# Side-chain recognition between a minibinder and the toxin RelE

The target was the addiction module toxin RelE from Bacillota.

Target sequence: MKIKSTPSFKRELKQLAKKHYPINLLNDCLKAIANNDKPTLQKIKGHALTGKWKGYREFHPNRISSNKNQYDGWIVIYKFEENQLILVLVATGNHSILNK

Starting binder sequence: SKQIRRIRSLLKKLIKTLAKKYGKDHISVLYAMTILRALPKGKEKTFRRLLQLLNSIIKGDKDDPIIVSQAKRVRRATKKAIRKNFGKVDDND

Backbone model:
């Protein structure tokens, strides 16, 4: 599975990194998605989005750490392309990014 | 400072190796690039986030001796800088 990132995701990730979000947690989350690790996918609350985000999915990276803290509202929006051969990272931030 | 220049030099080498193996859009590459740019004015949290990233890389790439060696060198330099500038570092590798 190949991972791609949109320009919007890269910009938003940079802003979260400047705010000291635990960006390293994404590596374990993306590994779980790529390997279809169902226990980990359930832990990070991976699910399909609806409405204007139909066809996209989200997950909560901070849940992989089991530590409840200020980062629990952090989400990543993604989609699959080319019959799940490509995972595209679309956006990241707090839940307000869903209203854009 | 000499410590920050050393960390940046070692981190640039690690970033190049990661980008060659995984591509420029890989999370570790994107995150490491952001940390690299922040290091000259980096606060304690910047250095501690770098340690967390390096520990994640060492764990995730355990079968790649080049990546592990490069990441461990960055980690040693980062721990030394934290001890000198912010106090003691926990004794986990």
């Amino acid at each position: 599975m190949k991972i791609k990132s949109t320009p919007s995701f890269k910009r938003e990730l940079k802003q979260l990194a400047k705010k000291h979000y635990p960006i390293n947690l994404l590596n374990d989350c993306l590994k779980a998605i790529a390997n279809n690790d169902k226990p980990t996918l359930q832990k990070i609350k991976g699910h399909a989005l609806t409405g204007k985000w139909k066809g996209y999915r989200e997950f909560h990276p901070n849940r992989i750490s089991s530590n409840k803290n200020q980062y629990d509202g952090w989400i990543v929006i993604y989609k699959f392309e080319e019959n799940q051969l490509i995972l595209v990272l679309v956006a990241t931030g707090n839940h307000s990014i869903l209203n854009k | 400072s000499k410590q920050i220049r050393r960390i940046r030099s070692l981190l640039k080498k690690l970033i190049k190796t990661l980008a060659k193996k995984y591509g420029k859009d890989h999370i570790s590459v994107l995150y490491a690039m952001t940390i690299l740019r922040a290091l000259p004015k980096g606060k304690e949290k910047t250095f501690r986030r770098l340690l967390q990233l390096l520990n994640s890389i060492i764990k995730g790439d355990k079968d790649d001796p080049i990546i592990v060696s490069q990441a461990k060198r960055v980690r040693r330099a980062t721990k030394k800088a934290i001890r000198k500038n912010f106090g003691k570092v926990d004794d986990n590798d």

All structures and outcomes here were computed, so statements about binding describe the predicted quality of an interface and rest on no experiment.

## The surface around target Asn24 and Asn27

The first candidate carried L53G, in the binder's third helix, where Leu53 lightly touched target Asn24 and Asn27. It scored below the starting design, which remained the baseline. The model could no longer place the binder with confidence. Glycine lacks a side chain and favors a flexible backbone, so the swap may have weakened the helix or its packing.

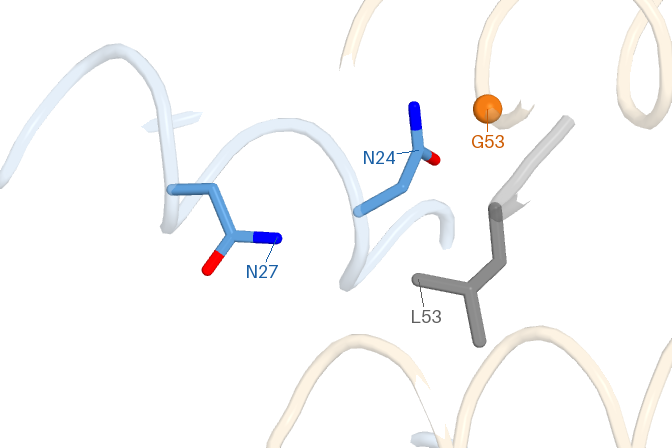
The L53G swap near target Asn24 and Asn27, with the old side chain in gray, the new residue in orange and target residues in blue. Dashes in these pictures mark polar contacts in a single prediction; the text counts only contacts that most of the models share.

The next candidate combined S28E, T46V and Q52T. Binder Ser28 had formed a hydrogen bond to target Asn27, while Thr46 and Gln52 grazed target His20 and Asn24, respectively. The combination was predicted to impair binding and was dropped. No reliable arrangement of the complex emerged. Glutamate may have been too long to replace serine's hydrogen bond, but the three effects could not be separated.

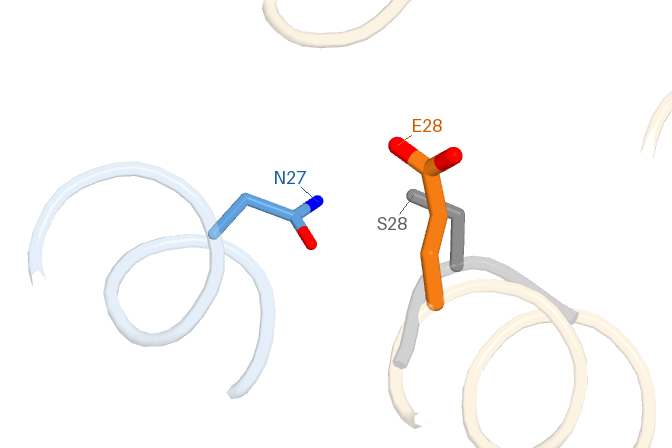
S28E beside target Asn27, with the variant laid onto the baseline's pose.

Q52E changed only binder Gln52, at the edge of target Asn24. This candidate ranked far higher and became the baseline. Glu52 made the same glancing contact, so the contacts did not explain the gain. Glutamate adds a negative charge with little change in shape, which might have suited a lysine-rich target or eased repulsion within the strongly basic binder.

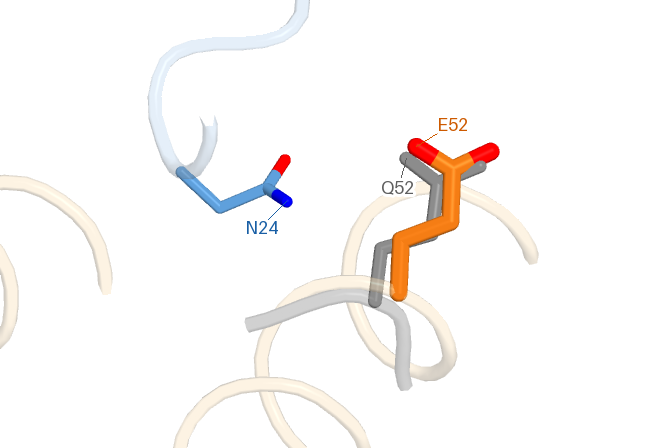
Q52E next to target Asn24.

## The binder's loop and its two contact helices

D25A, R49K and L53V were tried together. In the binder's loop, Asp25 had lain against target Lys10 and formed a salt bridge with it. Binder Arg49 had rested on target Pro22 and hydrogen-bonded to the target's His20 backbone and Tyr71, while Leu53 brushed target Asn24. By the model, the candidate was far less likely to bind, and the baseline stood. Its position on the target was uncertain. Alanine cannot form a salt bridge, and lysine keeps arginine's charge without its broad array of hydrogen-bond donors. Either loss could have mattered, as could valine's weaker preference for helices.

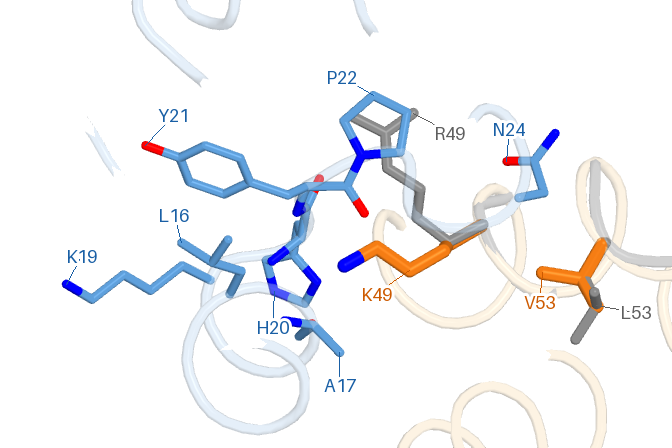
R49K and L53V overlaid on the baseline's pose, near target His20, Tyr21, Pro22 and Asn24.

Another candidate joined I27Y, R49E and S56Y. Ile27, in the binder's second helix, had nestled against target Phe9, Leu26 and Asn27. Arg49 had held its contacts with target His20, Pro22 and Tyr71, and Ser56 had skimmed target Asn24. The set scored far below the baseline and was discarded. The model found no dependable way to dock it. Tyrosine may have crowded the space that isoleucine filled, and glutamate could not donate arginine's hydrogen bonds, though no single swap could be blamed.

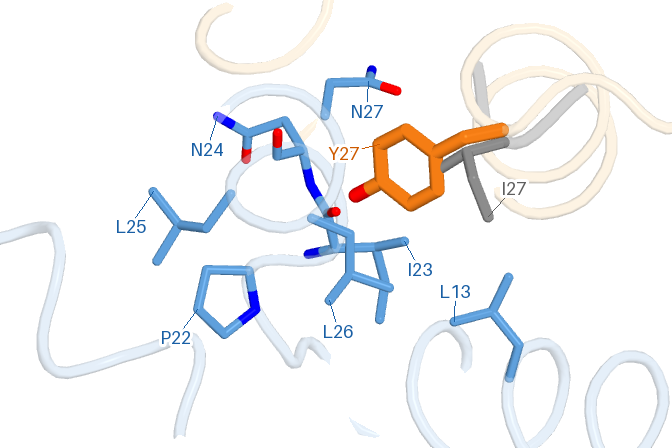
I27Y overlaid on the baseline's pose, with target residues including Leu13, Ile23, Leu26 and Asn27.

S28V, Y31F and S56H followed as a group. Binder Ser28 had hydrogen-bonded to target Asn27, and Ser56 had just reached target Asn24. Binder Tyr31 had lain across target Ala17, Ile23 and Asn24, with a hydrogen bond to the backbone of target Tyr21. These swaps were predicted to impair binding severely, and none was kept. The bound arrangement was again unresolved. Removing the hydroxyls at positions 28 and 31 was a possible cause, but the added bulk of His56 could also have contributed.

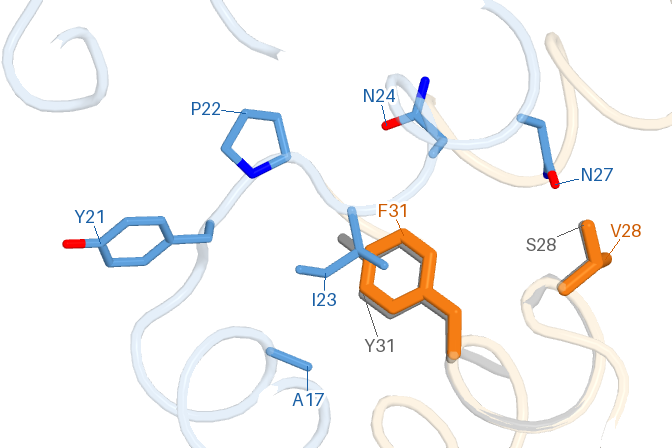
Y31F and S28V overlaid on the baseline's pose, near target Ala17, Tyr21, Ile23, Asn24 and Asn27.

## The target's His20 loop and the helix before it

K45Y replaced binder Lys45, which had leaned on target His20. The candidate ranked lower, so lysine stayed. Tyr45 also lay against His20, but binder Tyr31 lost its hydrogen bond to target Tyr21, and Arg49 left target Pro22. Binder Asp25 shifted its packing from target Lys10 to Lys4 and Ser5, gaining a hydrogen bond to the Ser5 backbone. The ring seemed to alter the binder's seating without adding an interaction of its own.

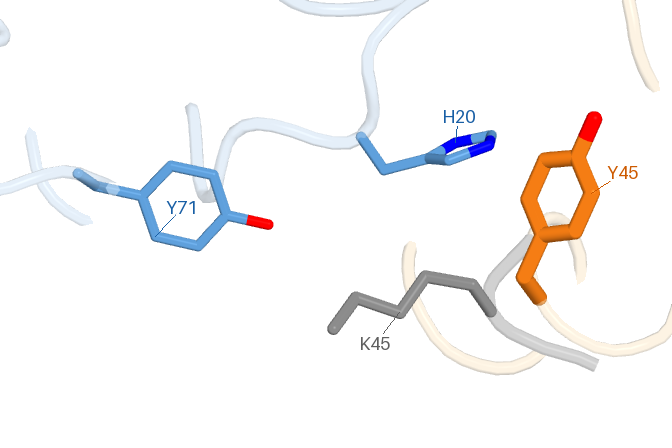
K45Y with target His20 and Tyr71.

In the binder's second helix, T34I replaced a threonine that had touched target Ala17. This swap was predicted to improve binding and entered the baseline. Ile34 reached target Leu13 and Lys14 as well as Ala17. Its larger, nonpolar side chain probably covered this patch better, since the stem of a lysine also offers hydrocarbon surface. Binder Asp25 moved toward target Lys4 and Ser5, and Tyr31 lost its hydrogen bond, just as in the preceding candidate, so those shifts alone did not appear to decide either outcome.

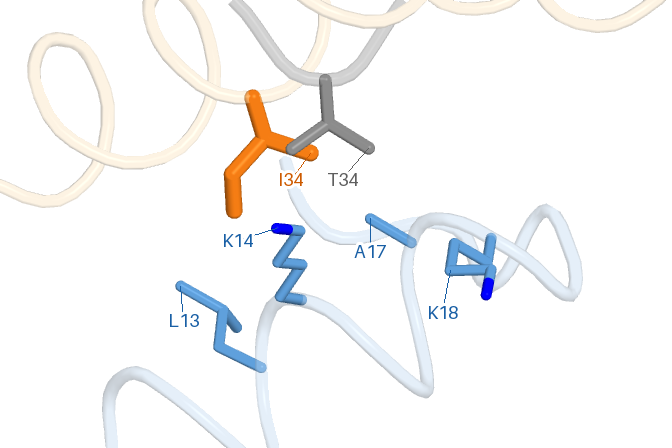
T34I facing target Leu13, Lys14, Ala17 and Lys18.

K45Y was then repeated with Ile34 in place, again removing a lysine that rested on target His20. It scored about level with the baseline and was not adopted. Tyr45 now both touched His20 and hydrogen-bonded to its backbone, while binder Arg49 lost its own bond to that backbone. The binder's Asp25 backbone gained a bond to target Ser5 and Leu30 met target Phe9, but binder Tyr31 and Ile34 both withdrew from target Ala17. Gains and losses may have cancelled.

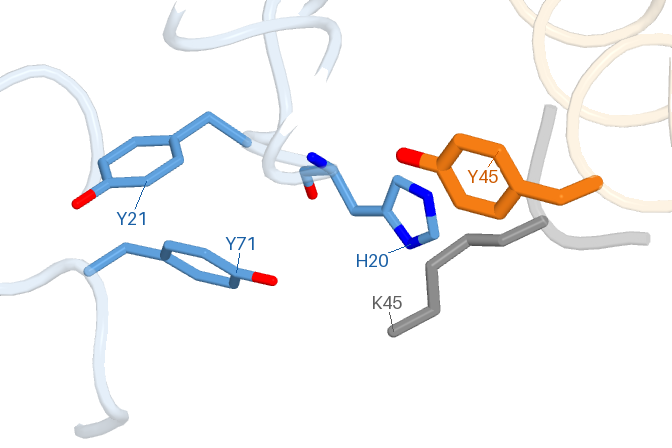
K45Y with target His20, Tyr21 and Tyr71.

The next candidate combined A38E, K43E and K45Y. Binder Ala38 and Lys43 had made no consistent contact with the target, whereas Lys45 lay against target His20. The model rated the result more likely to bind, and all three swaps were carried forward. Glu38 and Glu43 came just within reach of target Lys18 and His20, respectively. Tyr45 rested on His20 and again took over the backbone hydrogen bond from binder Arg49. Among other shifts, binder Ile27 traded target Leu89 for Leu13, and Leu30 gained target Phe9. The glutamates may have improved the charge match with this basic stretch of the target, although this candidate could not apportion the credit.

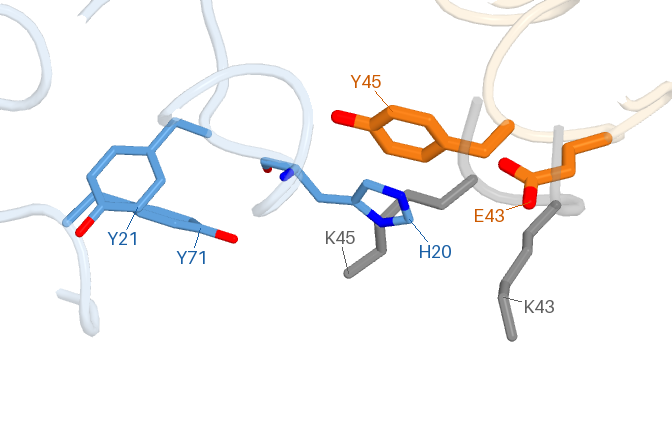
K45Y and K43E near target His20, Tyr21 and Tyr71.

Y45K kept both new glutamates and removed the tyrosine, with its packing and hydrogen bond at target His20. The candidate scored below the baseline, and Tyr45 was retained. Lys45 still touched His20, binder Arg49 recovered its bond there, and Tyr31 returned to target Ala17. However, target Asn24 lost the hydrogen bonds it had by then acquired from binder Glu52 and the Arg49 backbone, and Leu30 parted from target Phe9. Tyrosine therefore outperformed lysine in this setting, perhaps by influencing how the whole binder sat, although it had not done so in the earlier backgrounds.

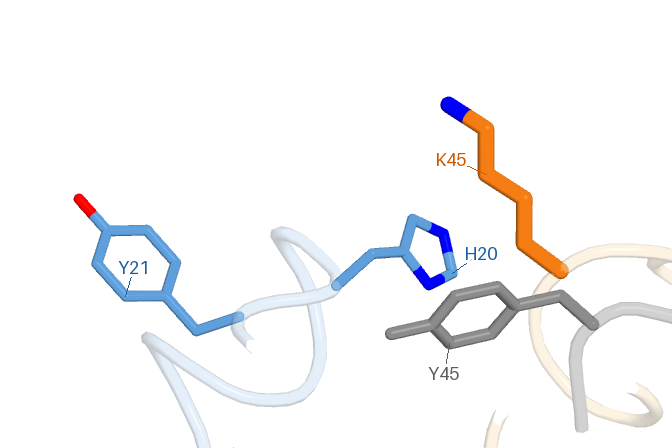
Y45K beside target His20 and Tyr21.

## The target's Ala17 patch and neighboring polar sites

I34Y put an aromatic ring where binder Ile34 had covered target Leu13, Lys14 and Ala17. The ranking was essentially unchanged, and isoleucine stayed. Tyr34 lay farther along the target helix, on Lys14, Ala17 and Lys18. Binder Ile27 exchanged target Leu13 for Leu89, and Leu30 lost target Phe9. The ring's contact with Lys18 may have compensated for the packing given up.

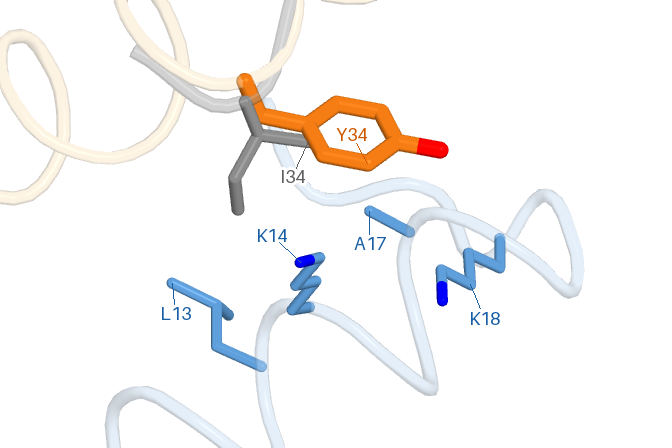
I34Y against target Leu13, Lys14, Ala17 and Lys18.

S56T added a methyl group to binder Ser56, which had been in marginal contact with target Asn27. Predicted binding was about the same, and the baseline kept serine. Thr56 sat more fully against Asn27, but a little extra contact with a polar side chain apparently offered no net benefit.

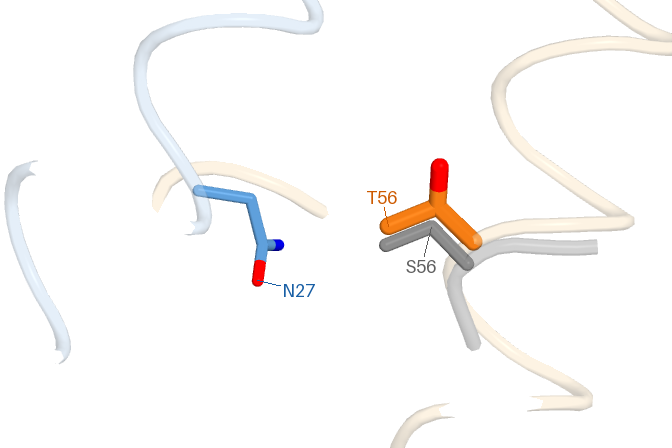
S56T beside target Asn27.

With I34M, a flexible, unbranched chain replaced the binder isoleucine that spanned target Leu13, Lys14 and Ala17. This candidate ranked far lower and was set aside. Met34 kept Leu13 and Lys14 but missed Ala17. The shifts at binder Ile27 and Leu30 matched those seen with Tyr34, so they were unlikely to explain the drop. Isoleucine and tyrosine had each bridged target Lys14 and Ala17, which neither threonine nor methionine did, and ordering a flexible side chain may have carried a further cost. The explanation was incomplete, since an earlier K45Y candidate had lost the Ala17 contact without a net penalty.

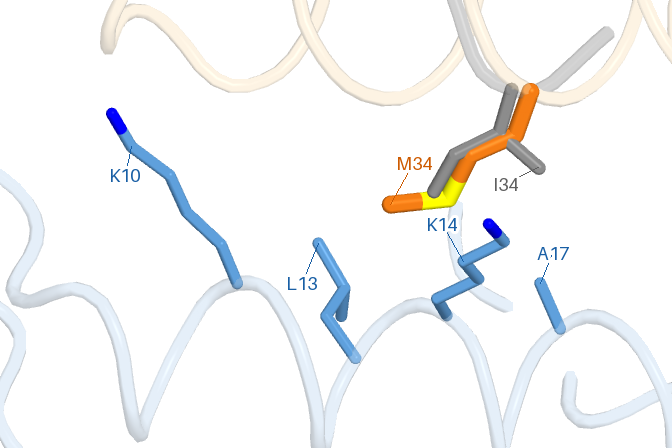
I34M with target Lys10, Leu13, Lys14 and Ala17.

Y45L exchanged the binder tyrosine that lay on target His20 and bonded to its backbone for a purely aliphatic residue. By the model, the candidate was about as likely to bind as the baseline, which was left unchanged. Leu45 kept the packing without the hydrogen bond. Binder Glu43 now bonded to His20, Glu38 settled against target Lys18, and Tyr31 regained target Ala17, while binder Asp25, Ile27 and Leu30 gave up some contact. The tyrosine's hydrogen bond thus seemed dispensable, perhaps because Glu43 compensated or because an uncharged surface against His20 was enough.

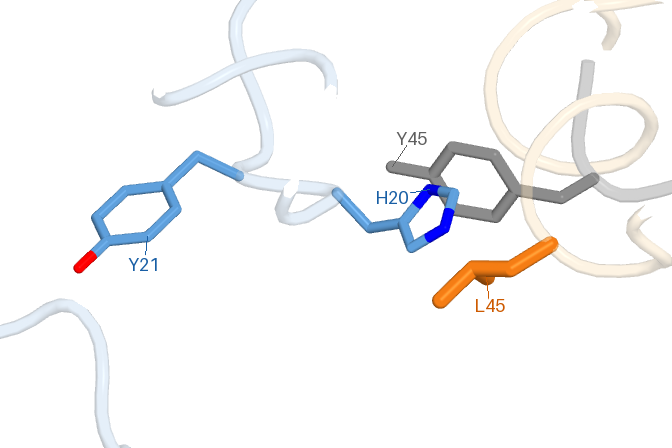
Y45L beside target His20 and Tyr21.

E52Q restored the original amide at binder position 52, where glutamate was hydrogen-bonded to target Asn24. The swap was predicted to impair binding, so Glu52 remained. Gln52 made only faint contact with Asn24. A carboxylate is generally the stronger hydrogen-bond acceptor, but glutamate had also been preferred before that bond appeared, which suggested that its charge contributed more broadly.

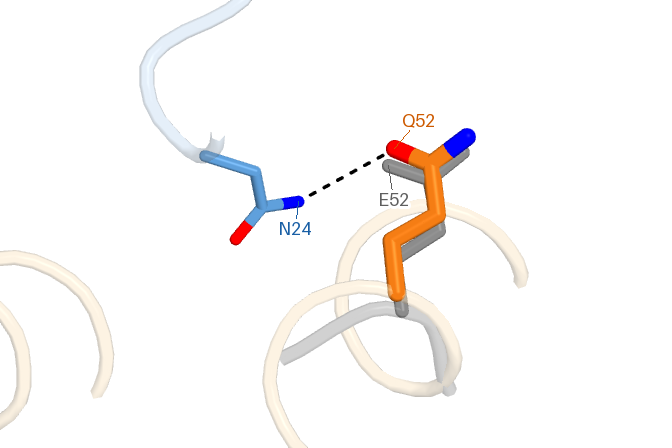
E52Q next to target Asn24.

## The interface as a whole

The best design overall carried T34I, A38E, K43E, K45Y and Q52E, and it ranked far above the start, with a confidently modelled interface.

Final binder sequence: SKQIRRIRSLLKKLIKTLAKKYGKDHISVLYAMIILRELPKGEEYTFRRLLELLNSIIKGDKDDPIIVSQAKRVRRATKKAIRKNFGKVDDND

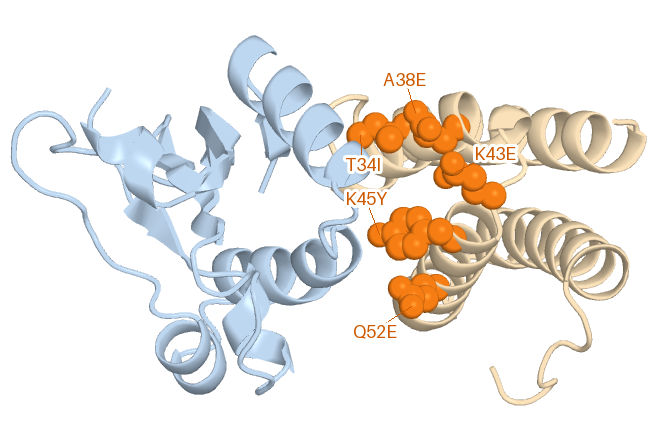
The whole final complex, with the target in pale blue, the binder in pale orange and side chains that differ from the start as orange spheres.

The predictions favored a binder whose second helix presented a largely nonpolar face. Ile27 and Leu30 covered target Phe9 and Leu13, Ile27 also reached target Leu26 and Leu30, and Tyr31 lay on target Ile23 and Asn24. Binder position 34 did best with a substantial side chain of limited flexibility, either isoleucine or tyrosine.

Around that face, the model preferred glutamate to glutamine at binder position 52, opposite target Asn24. With glutamates at binder positions 38 and 43, it preferred tyrosine or leucine to lysine at 45, against target His20. Binder Asp25 and Ser28 supplied polar links to target Ser5, Lys10 and Asn27, while position 56 accepted serine or threonine.

The choices to avoid in the binder, by these predictions, were threonine and especially methionine at 34, and glycine at 53. Candidates that altered Asp25, Ile27, Ser28, Tyr31 or Arg49 all ranked lower, which argued for keeping those residues, although each was changed only alongside others.